User: The target is a hydrolase from Actinomycetes, possibly a single domain of it, and the binder is a 66-residue minibinder.

Target: MTFPAAVLWDMDGTLVDTEPYWIETEFAMAERHGGSWSTEHALNLVGRALLDSAAYIREHMGIELTPEQIVDELLDGVVERVEREVPWRPGARELLADLGAAGVPCGLVTMSWTRFVDPILALLPRDSFASVVTGDRVERGKPHPDPYLLAAAELGVDPVDCLAIEDSQTGATSAVAAGCVVLCVPHHVPVPPGERRVFAETLTGLDAHGLADVVRAASPA

Starting design: MTEEEKKQALIEELISVFRGNNENTEEEIKEAGSKMSVAELRAHVKLHKKVGERYAKIVEKEDGPR

This is the structural model for those sequences.
Amino acid sequence: MTFPAAVLWDMDGTLVDTEPYWIETEFAMAERHGGSWSTEHALNLVGRALLDSAAYIREHMGIELTPEQIVDELLDGVVERVEREVPWRPGARELLADLGAAGVPCGLVTMSWTRFVDPILALLPRDSFASVVTGDRVERGKPHPDPYLLAAAELGVDPVDCLAIEDSQTGATSAVAAGCVVLCVPHHVPVPPGERRVFAETLTGLDAHGLADVVRAASPA
Amino acid sequence: MTEEEKKQALIEELISVFRGNNENTEEEIKEAGSKMSVAELRAHVKLHKKVGERYAKIVEKEDGPR
Repeated sequence: MTFPAAVLWDMDGTLVDTEPYWIETEFAMAERHGGSWSTEHALNLVGRALLDSAAYIREHMGIELTPEQIVDELLDGVVERVEREVPWRPGARELLADLGAAGVPCGLVTMSWTRFVDPILALLPRDSFASVVTGDRVERGKPHPDPYLLAAAELGVDPVDCLAIEDSQTGATSAVAAGCVVLCVPHHVPVPPGERRVFAETLTGLDAHGLADVVRAASPA
Repeated sequence: MTEEEKKQALIEELISVFRGNNENTEEEIKEAGSKMSVAELRAHVKLHKKVGERYAKIVEKEDGPR
């Protein structure tokens, strides 16, 4: 049995179903500041770097905040929500635990900033992720390969031997550009099929052996 | 229907499921779909219809009347 050298996890939409929290926070911001918003606008932000999202919000919501103020208010809202309840994707924690038991190192690769990431990770065993790459640690975020390259480097593995887990086109593009095979688990936004992309509806029932099969199926003979 | 005709019909259905997503291109779906079996294409259509259903529920919830 040949496991991937590491498994590199996206967070929002993949490990945790937090996109509704971002959307709720955005709508609350619009109401608080007298702006306008739509779910179409909110879903356009899925997978974007936080400062890019803030610039988009400033322009399209029509509010008088700086991008930095928007980021701060967004983080306030989503942190408050996850502190009440972390919405784990079904099967995610079980798979993460099984990978740990199998000796497969895991990394977290997210465009979310440390302030939002930390309360979520606090509910997991301390050594669940041997590398944590957040949006505030990279100059170029997804869809650029840099976040996945950094995680692979921190784990001491070649990204071509890694399996990424992603729920978005932006994230899947980033992981493939780094050389990873990607297990795509779309949830709130569609992810088109493509090279080195394998698809599952859910992480429920997957384990380390199942992921070894995913890597094998996606690799050239 | 021939296998090629089944594949083309499923590729068009998949393109339709992705309508409204600005980050997707029709050409990318055509390229990927041309390399798939009919069974794989059916699985993708089924999966992304469920994603579309979740999208529609979010739109109805957040954009509905107060």

How does this design sit on the target?

Model: Every structure and binding outcome here is computed rather than measured. Binder helix 3 provides most of the interface. Its stretch from H44 to R54 lies along the target's proline-rich loop, P186 to P193, and the nearby F199 and E201. Its far end reaches target helices at I23, E24, F27, T39 and L43. Binder L14, F18, A32 and M36 also gather around the proline-rich loop.

User: What does N21→M do?

Model: Predicted affinity is much higher, and this design becomes the incumbent. Binder N21, in helix 1, has no steady target partner, whereas methionine rests against target P190. Binder E23 also gains contact with that proline, while binder V51 loses target H187 and P190. A flexible, nonpolar side chain probably suits the proline ring better than a short amide.

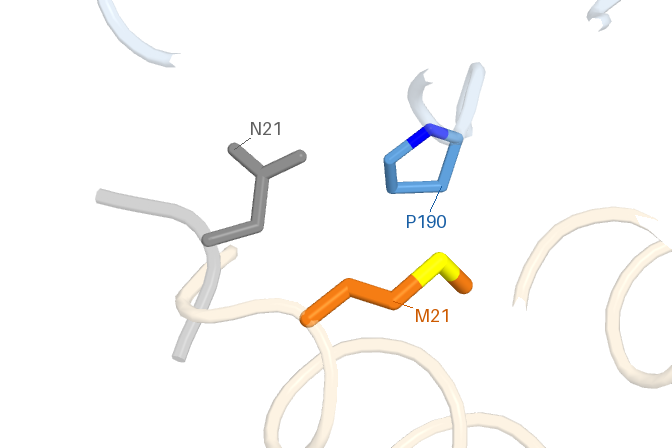
N21→M near target P190, with the old binder laid onto the new pose, the old side chain gray, the new one orange and the target blue. Each close-up shows one of several predicted models, with close polar atoms joined by dashes; only those that persist from model to model count as bonds in the text.

User: What about E28→D?

Model: The score is essentially unchanged, so E28 stays. This helix 2 glutamate only grazes target Q169, P192 and P193, and the shorter aspartate just brushes P193. There seems to be little to lose.

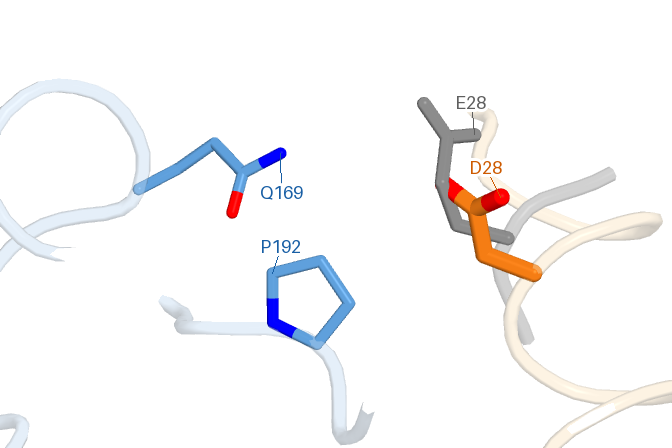
E28→D beside target Q169 and P192.

User: How does I58→L fare?

Model: It is superior by the score and is carried forward. In helix 3, isoleucine contacts target T39 and H188, while leucine keeps H188. Moving the branch away from the backbone may suit the helix, but the contacts themselves do not explain the gain.

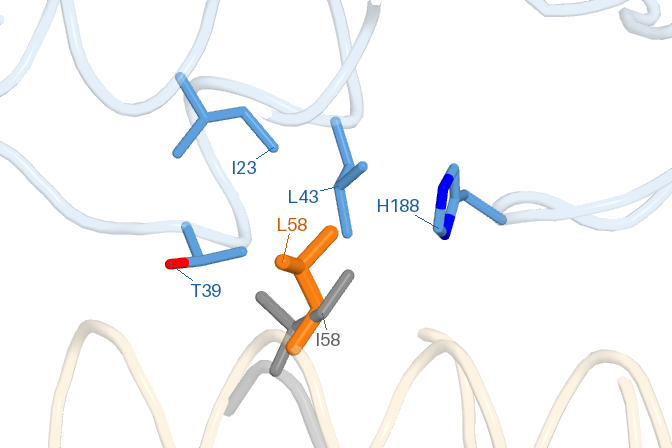
I58→L among target I23, T39, L43 and H188.

User: And L47→K?

Model: This substitution is predicted to destabilize the complex severely, so L47 remains. The helix 3 leucine lies against target P186, F199 and E201. With lysine, the binder cannot be placed reliably, so its new contacts are unknown. A charge beside the proline and aromatic rings plausibly costs more than pairing with E201 could repay.

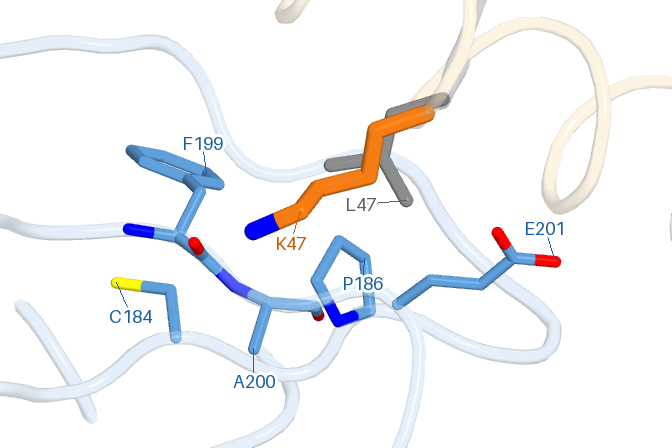
L47→K laid onto the earlier design's pose, near target P186, F199 and E201.

User: What happens with E28→Q?

Model: Predicted affinity stays about level, and the incumbent stands. Where glutamate makes only glancing contact, glutamine hydrogen-bonds to target Q169 and the P193 backbone and leans on P192. Such bonds may merely replace bonds to water, giving little net benefit.

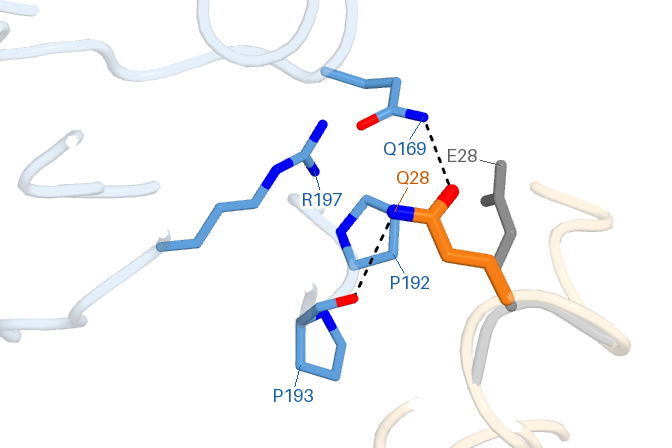
E28→Q with target Q169, P192, P193 and R197.

User: How about L14→K + E62→Y?

Model: This design is expected to be a much weaker binder, and neither substitution is kept. In helix 1, leucine's contact with target P193 all but vanishes with lysine, and binder F18 and T25 lose contacts on the same loop. In helix 3, tyrosine retains target I23 and F27 and replaces a like-charge encounter with target E24 by a hydrogen bond. That looks favorable, so lysine is the likelier cause, though the pair does not isolate it.

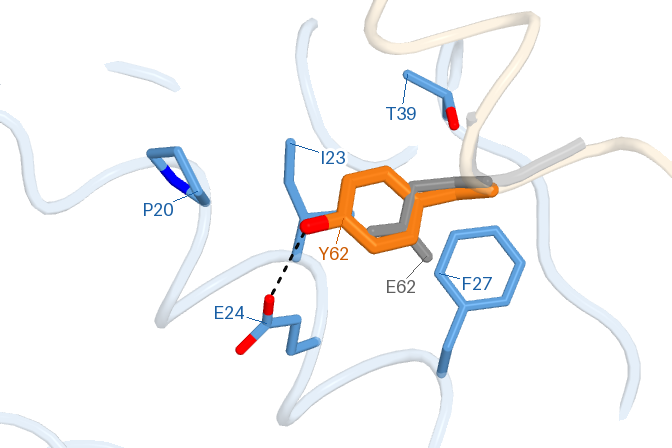
E62→Y near target I23, E24 and F27.

User: And L58→Y + E62→Y?

Model: The score hardly moves, so the incumbent is retained. Binder Y58 keeps leucine's contact with target H188 and adds P20, I23 and a backbone hydrogen bond to T39. Binder Y62 meets target I23 and F27, as glutamate does, without the negative charge near E24. The added contacts bring no evident gain, although opposing effects could be cancelling.

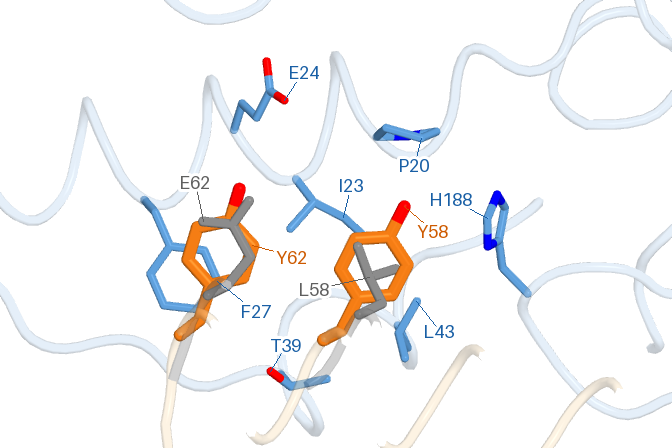
L58→Y + E62→Y among target P20, I23, F27, T39 and H188.

User: What comes of E23→F + E62→F?

Model: The pair is predicted to stabilize the complex, and both join the incumbent. In a binder loop, E23 touches target P190, while F23 covers V189 too. Binder F62 lies against target I23, E24 and F27, with the like charge removed. Both put a nonpolar ring on largely nonpolar surface, which probably helps, but their shares cannot be separated.

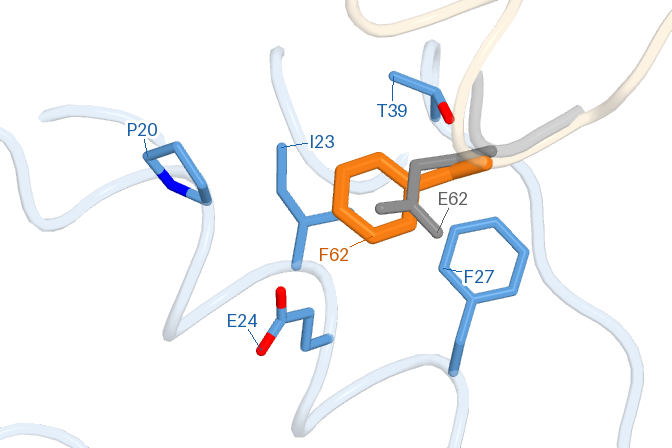
E62→F beside target I23, E24 and F27.

User: What is the effect of V51→F?

Model: Predicted affinity is far lower, so valine stays. From the middle of helix 3, it sits against target P186, H188 and V189. Phenylalanine also reaches H187 and P190, but binder R54 loses a hydrogen bond to target H187, binder L47 loses target P186, and binder F23 shifts from target V189 to P192. The ring seems too bulky to fit without displacing its neighbors.

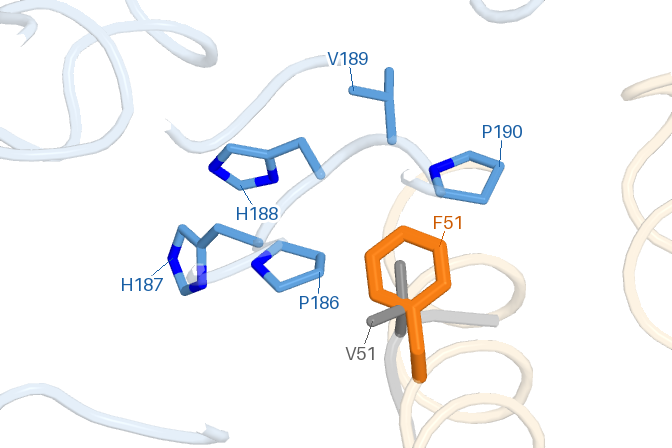
V51→F against target P186, H187, H188, V189 and P190.

User: How does M21→Y compare?

Model: It is inferior by the score, and methionine is kept. Both side chains meet target P190, but with tyrosine, binder L14 loses target P193 and binder F23 loses target V189, although binder V51 gains target H187. The rigid ring may settle among its neighbors less easily than methionine.

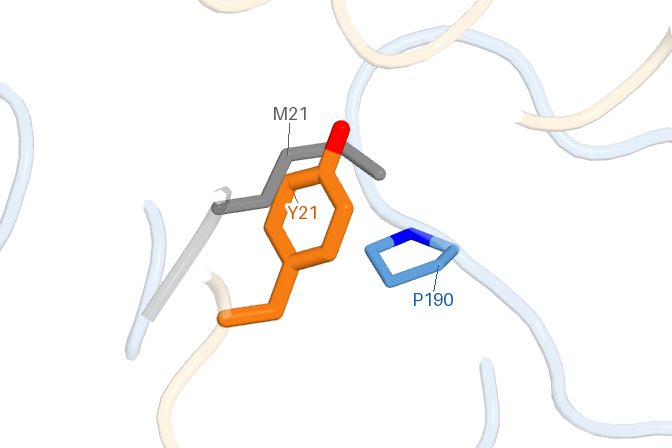
M21→Y next to target P190.

User: And K50→R?

Model: The predicted stability of the complex is about the same, so K50 remains. Either helix 3 residue lies against target E201 and forms a salt bridge with it, suggesting that both positive groups do the same job.

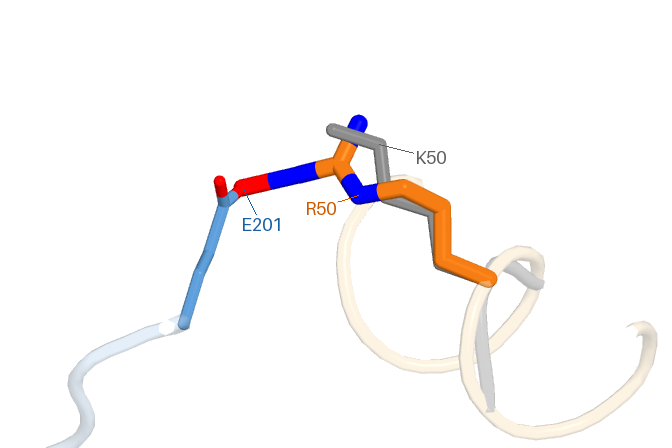
K50→R beside target E201.

User: What about H44→Y + V59→Y?

Model: A weaker binder is expected, and both helix 3 substitutions are dropped. Binder Y44 keeps histidine's contacts with target P193 and F199 and hydrogen-bonds to the V191 backbone. Binder Y59 extends from target T39 to E40. Despite other gains, including a salt bridge from binder K61 to target E24, binder L14, F23 and T25 all lose contacts with the proline-rich loop. Those losses may outweigh the gains, but neither tyrosine can be singled out.

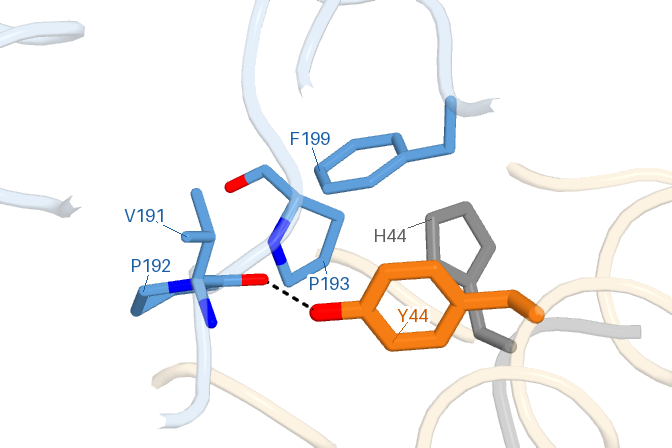
H44→Y with target V191, P192, P193 and F199.

User: What does H44→Q do on its own?

Model: It roughly ties with the incumbent by the score, so H44 stays. Glutamine touches target P193 and F199 just as histidine does, though binder L47 loses target E201. A ring appears unnecessary here.

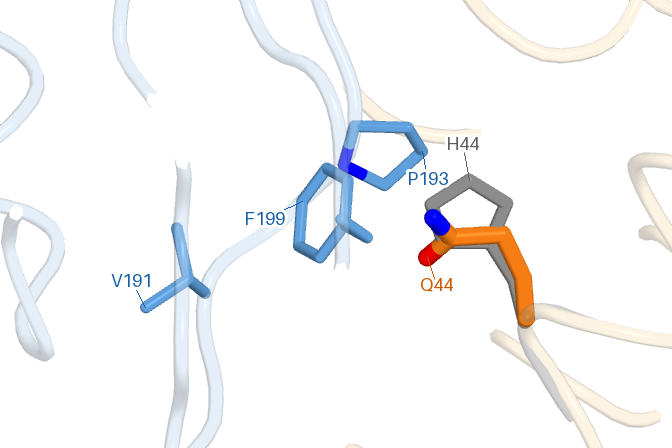
H44→Q near target V191, P193 and F199.

User: And H48→Q + Y55→R?

Model: These helix 3 substitutions are predicted to destabilize the complex and are not kept. Glutamine preserves the hydrogen bond to the target V191 backbone but gives up histidine's contacts with P190 and F199. Arginine, like tyrosine, meets target L43. Nearby contacts rearrange too, with binder F23 leaving target P190 and binder L58 leaving target L43. Losing the histidine ring is a plausible cause, but arginine may contribute.

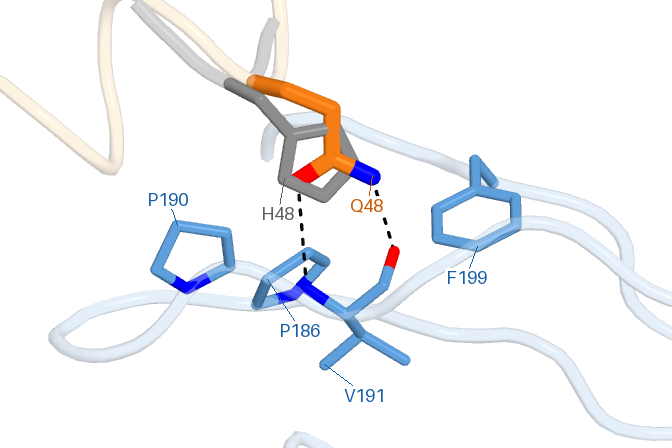
H48→Q among target P186, P190, V191 and F199.

User: How does V59→T turn out?

Model: Predicted affinity is little changed, and V59 is retained. Valine rests on target T39, which the similarly sized, more polar threonine only skims. A salt bridge also appears between binder K35 and target E195. The valine contact may be minor, or its loss may be offset.

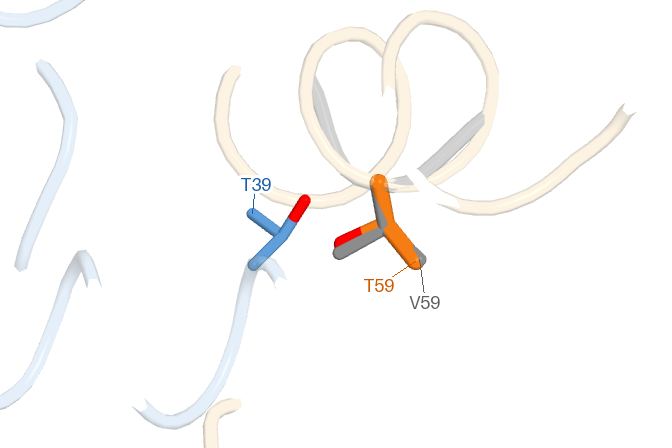
V59→T beside target T39.

User: Which design is best overall?

Model: The one carrying N21→M + E23→F + I58→L + E62→F. Its predicted affinity is much higher than the starting design's, and its interface is modelled with confidence.

Final design: MTEEEKKQALIEELISVFRGMNFNTEEEIKEAGSKMSVAELRAHVKLHKKVGERYAKLVEKFDGPR

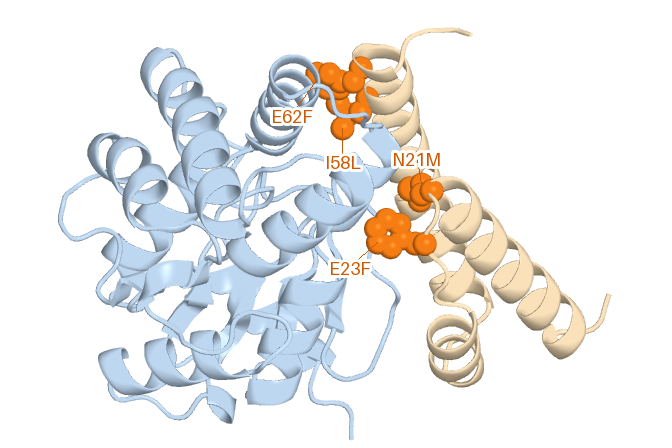
The whole final complex, with the target pale blue, the binder pale orange and side chains that differ from the start as orange spheres.

User: What does this target want from a binder?

Model: The predictions favor nonpolar cover for the target's proline-rich loop: binder L14 on P193, F18 across P190 to P192, a flexible M21 on P190 and F23 beside V189. In helix 3, they favor leucine at 47 against target P186 and F199, and a compact valine at 51. The best design also keeps binder H48 and R54 hydrogen-bonding to the loop's backbone, and a positive residue at 50 facing target E201.

Against the target's helices, the favored combination is binder Y55, L58 and F62, although the support for F62 is shared with F23. Binder positions 28, 44 and 59 tolerate modest polar replacements without gain.

The predictions argue against lysine at 47 and probably at 14, and against large rings at 21 and 51. Extra contacts alone are a poor guide, since several designs that add them while losing others along the proline-rich loop are expected to bind more weakly.